The binder, a helical minibinder, covers a short helix and the neighboring loops on a Streptomyces enzyme of the catechol 2,3-dioxygenase-like lactoylglutathione lyase family. This surface mixes aromatic rings and a proline with threonines and charged side chains.

Target sequence: MYGRHHIRIARPSGDLAAAERFWVDGLGMDVLHRTPAPPPDGPGEPPAAGDGGNALLMAGWPDAGWHLEFAHDPRDPVAPVPTEEDLLVIYLDGPVPADLVGRLEECGGTRVTARNPYWETWGVTVEDPDGYRLVLSTRGWPGGGARAGTDTGSGTDTGSGSGTG

Starting binder: DFLSQLTPKERRRFEQMVREWGPDPTPEELAFLAGAFARWLARIAREAGDEERASRYEQLHRRFREAFEEAYRQTGDERYREFLEHM

The target's helix includes P117, Y118, E120, T121 and W122, while R111, T113 through N116, T138 and R139 lie in loops. All structures and effects here are computed predictions, not measurements. The starting binder is the first lead.

## Candidate 1: E20Q

Binder E20, in helix 1, only grazes T158 and G159 in the target's tail. With E20Q, predicted binding is essentially unchanged, and the lead stays. In a shifted pose, Q20 hydrogen-bonds to target N116 and packs on Y118, while binder M17 reaches P117. These added contacts bring no evident gain.

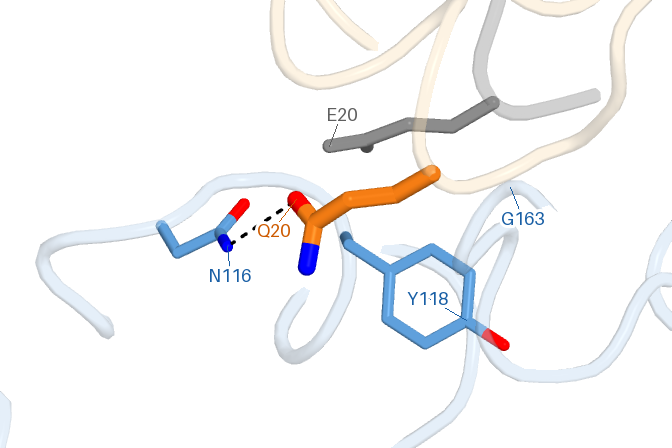
E20Q near target N116 and Y118, with the old side chain gray, the new one orange and target residues blue. In every panel, a dashed line is a polar contact in that particular model; only those that persist from model to model count as bonds in the text.

## Candidate 2: W21N

W21N replaces a helix 1 tryptophan that packs on target W122 and T150. The candidate scores above the start and becomes the current lead. N21 packs on Y118 and hydrogen-bonds to W122. Binder M17 gains contact with P117, while binder R43 leaves T113. A small polar group probably suits this spot because it can pair with the indole NH and needs little room.

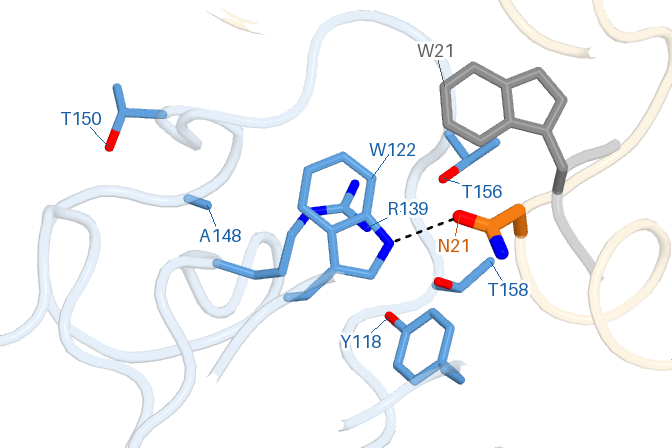
W21N with target Y118, W122, R139 and T150.

## Candidate 3: N21D

Binder N21 touches target Y118 and hydrogen-bonds to W122, and N21D gives it a negative charge. The calculation has no real preference, so N21 stays. The pose shifts, and D21 keeps the hydrogen bond, packs on W122 and forms a salt bridge with target R139. Both residues offer a short hydrogen-bond acceptor, which may matter more than charge.

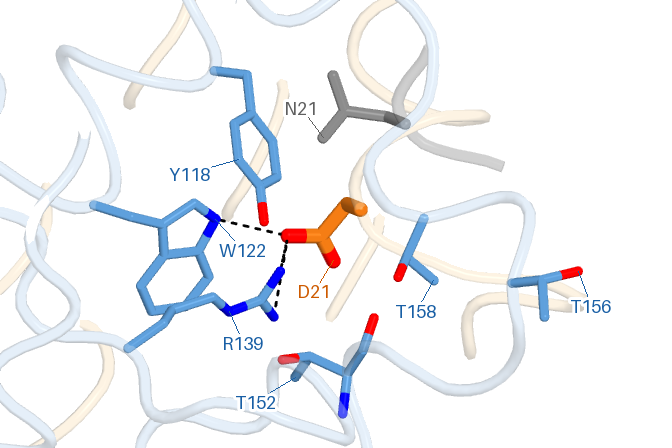
N21D with target Y118, W122 and R139.

## Candidate 4: F32Y

In binder helix 2, F32 rests on target T121 and W122. F32Y adds a hydroxyl to its ring. The result is a poorer predicted binder and is set aside. Y32 keeps the packing and hydrogen-bonds to the T121 backbone, but the pose moves and binder H86 loses its bond to T138. Accommodating the hydroxyl may cost more than it returns.

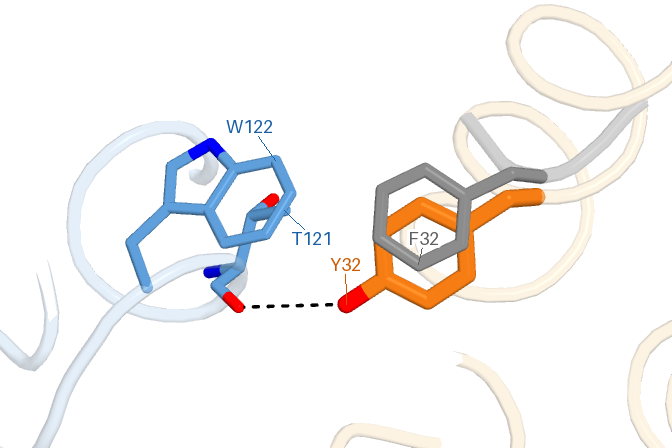
F32Y beside target T121 and W122.

## Candidate 5: W40L

W40L shrinks a helix 2 residue that packs on target P117 and E120 and hydrogen-bonds to the A114 backbone. Predicted binding is weaker, and W40 is kept. L40 retains the packing but cannot donate that bond. As the pose shifts, binder R13 and M17 gain packing, but I44 and E47 lose T113, and N21 loses its bond to W122. The indole seems to help hold the binder in register.

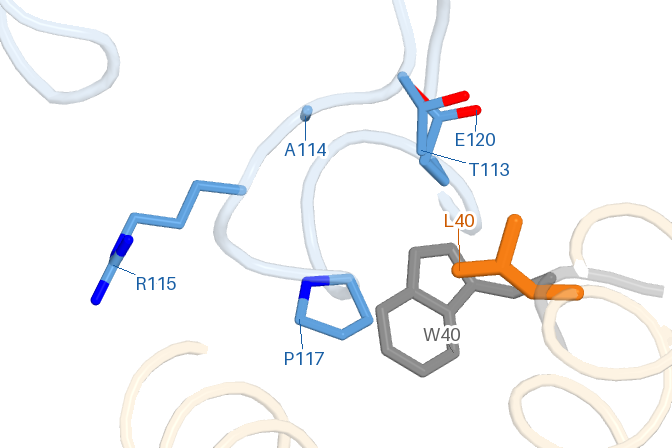
W40L with target T113, A114, P117 and E120.

## Candidate 6: K9E and A34E

These mutations place glutamates in binder helices 1 and 2, at positions with no steady target contact. The pair is favored by the calculation, and both enter the current lead. Neither glutamate contacts the target steadily either; the pose shifts and binder R13 stops packing on P117. The contacts do not explain the gain, and neither mutation can be credited alone.

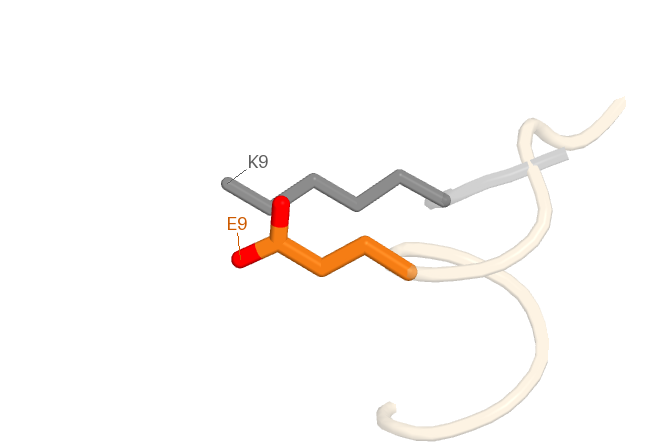
K9E, with no target residue close enough to draw.

## Candidate 7: F32M and H86Q

Binder F32 packs on target T121 and W122, while H86, in helix 4, packs on W122 and hydrogen-bonds to T138. F32M with H86Q scores below the current lead and is dropped. Both new side chains merely brush T121 and W122, and in the shifted pose binder R39 loses its bond to the E120 backbone. Flexible chains may cover this patch less well than rings, though the two effects cannot be separated.

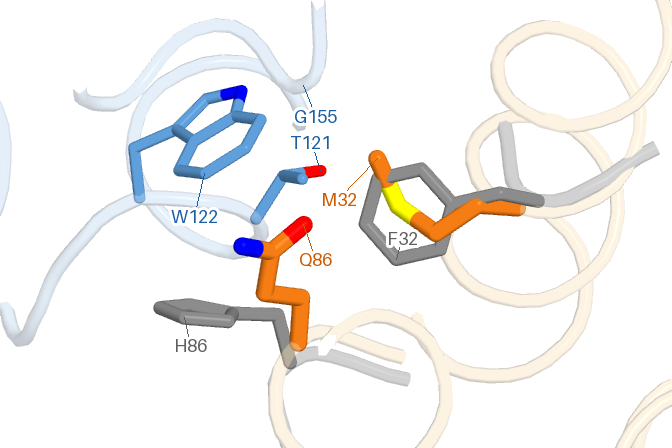
F32M and H86Q near target T121 and W122, with the old binder laid onto the new pose.

## Candidate 8: R13L

R13, in binder helix 1, hydrogen-bonds to the backbone of target R115 while sitting near its like charge. R13L leaves predicted binding about level, and the lead is retained. L13 makes no steady target contact. Losing the bond and relieving the repulsion may roughly cancel.

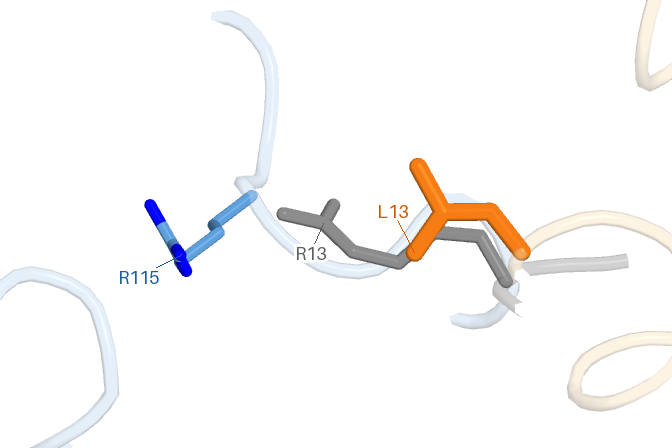
R13L near target R115.

## Candidate 9: F32A

F32A removes the binder ring that lies on target T121 and W122. This is strongly disfavored by the calculation and is not carried forward. A32 has no steady contact, binder M17 loses its packing on T121, and N21 loses its bond to W122. The phenyl ring appears to be an anchor on which neighboring contacts depend.

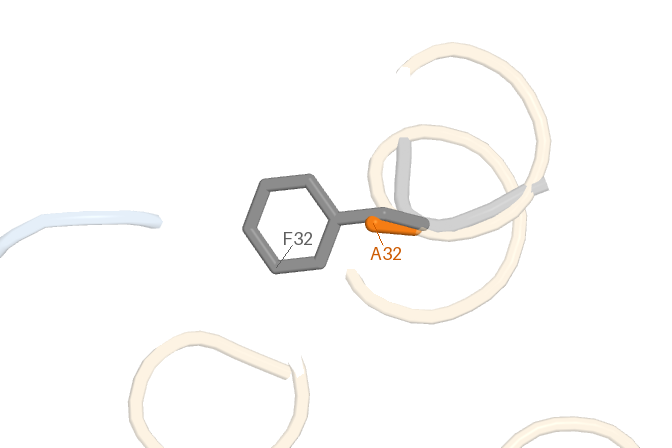
F32A, with the old binder laid onto the new pose and no target residue close enough to draw.

## Candidate 10: E20V and F37W

In the current lead, E20 hydrogen-bonds to target N116 and packs on Y118, and F37 in helix 2 packs on P117. Combining E20V with F37W gives a far poorer predicted binder, which is discarded. The model cannot place it with confidence, so its contacts are unknown. Valine's lack of a polar group or tryptophan's bulk could be responsible.

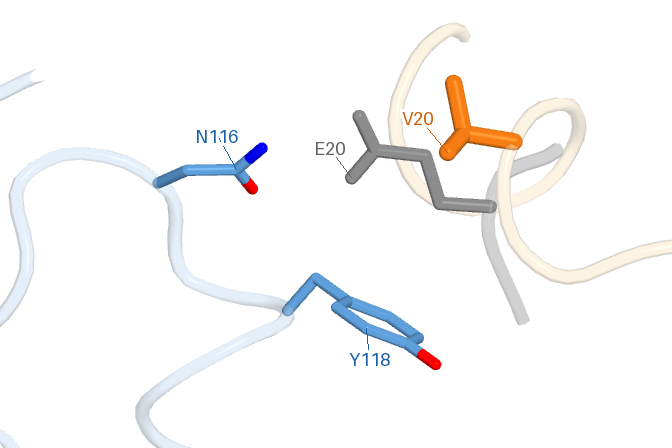
E20V near target N116 and Y118, with the variant laid onto the earlier design's pose.

## Candidate 11: W40F

W40F puts a smaller aromatic where binder W40 packs on target P117 and E120 and bonds to the A114 backbone. The mutation is expected to hurt, so tryptophan remains. F40 packs on T113, P117 and E120, but the pose shifts and binder A36 slips off T121. Like leucine, phenylalanine lacks the indole NH, suggesting that packing alone is not enough.

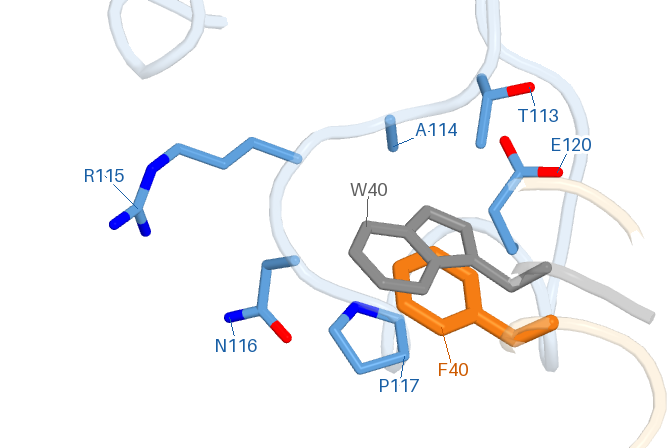
W40F with target T113, A114, P117 and E120.

## Candidate 12: M17Y

M17, in binder helix 1, now packs on target P117 and T121. With M17Y, predicted binding is much stronger, and this becomes the current lead. Y17 packs on P117 and Y118 and hydrogen-bonds to T121, while binder E20 gives up its Y118 packing in the adjusted pose. Tyrosine likely fits because it offers a flat face to the two target rings and a polar partner to the threonine.

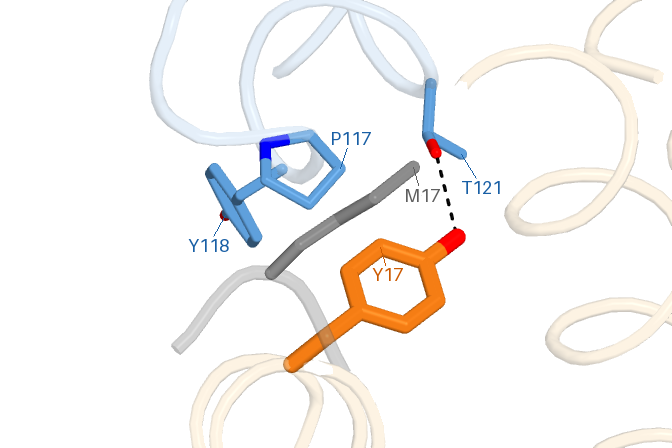
M17Y with target P117, Y118 and T121.

## Candidate 13: E47F

E47F swaps out a helix 2 glutamate that hydrogen-bonds to target T113. It scores below the current lead, which stands. The pose shifts and F47 finds no steady contact, so a polar bond is apparently lost with no packing in return.

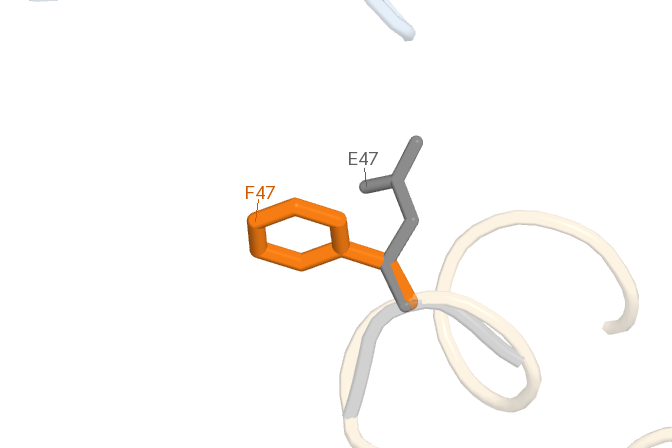
E47F, with the old binder laid onto the new pose and no target residue close enough to draw.

## Candidate 14: A36V

Binder A36, in helix 2, only skims target T121, and A36V enlarges it. The calculation disfavors this heavily, and alanine stays. V36 does pack on T121, but the pose moves. The branched side chain may crowd a close approach between the helices, and valine is also a poorer helix former.

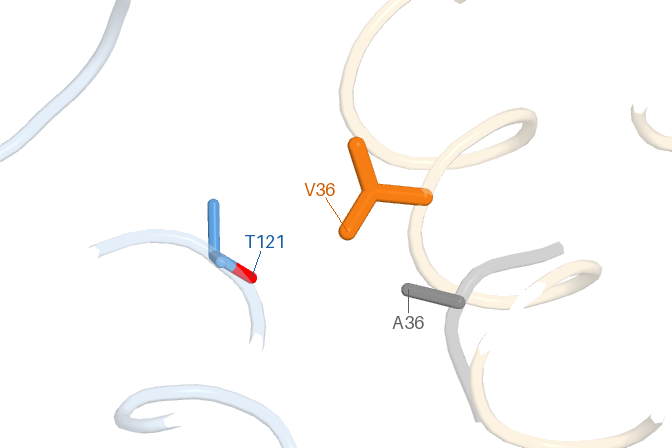
A36V beside target T121.

## Candidate 15: R13H and H86A

Binder R13 bonds to the backbone of target R115, and H86 packs on W122 and bonds to T138. Together, R13H and H86A are expected to hurt, and neither is adopted. In a shifted pose, H13 has only glancing contact with R115 and P117, while A86 still touches W122 but loses the T138 bond. The earlier tolerance of R13L points toward position 86, although that mutation is not tested alone.

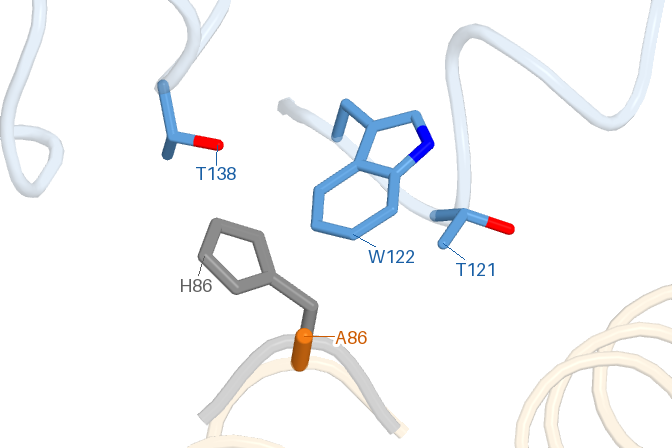
H86A with target T121, W122 and T138.

## What the target asks of a binder

The best design is candidate 12, carrying K9E, M17Y, W21N and A34E. It scores far above the start, with a confidently predicted interface.

Final binder: DFLSQLTPEERRRFEQYVRENGPDPTPEELAFLEGAFARWLARIAREAGDEERASRYEQLHRRFREAFEEAYRQTGDERYREFLEHM

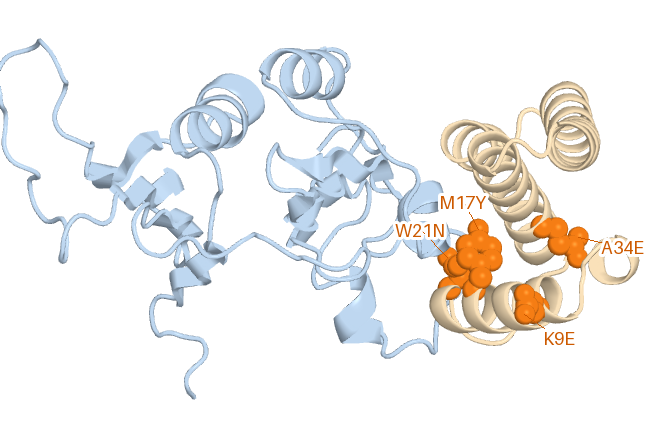
The final complex, with the target pale blue, the binder pale orange and side chains that differ from the start as orange spheres.

The predictions favor aromatic side chains around the target's short helix: tyrosine at binder position 17 against P117, Y118 and T121, phenylalanine at 32 on T121 and W122, and tryptophan at 40, which covers P117 and E120 and bonds to the A114 backbone. Position 21 suits a short acceptor, asparagine or aspartate, facing W122, and position 47 favors its glutamate for target T113. Binder H86 and F37 look worth keeping, though they are changed only in paired mutations. The glutamates at 9 and 34 are favored together for unclear reasons, while position 13 tolerates leucine.

The calculation argues against shrinking the rings at 32 and 40, adding a hydroxyl at 32, placing valine at 36 or putting phenylalanine at 47. A new contact is not enough in itself, since several candidates gain one with no improvement in predicted binding.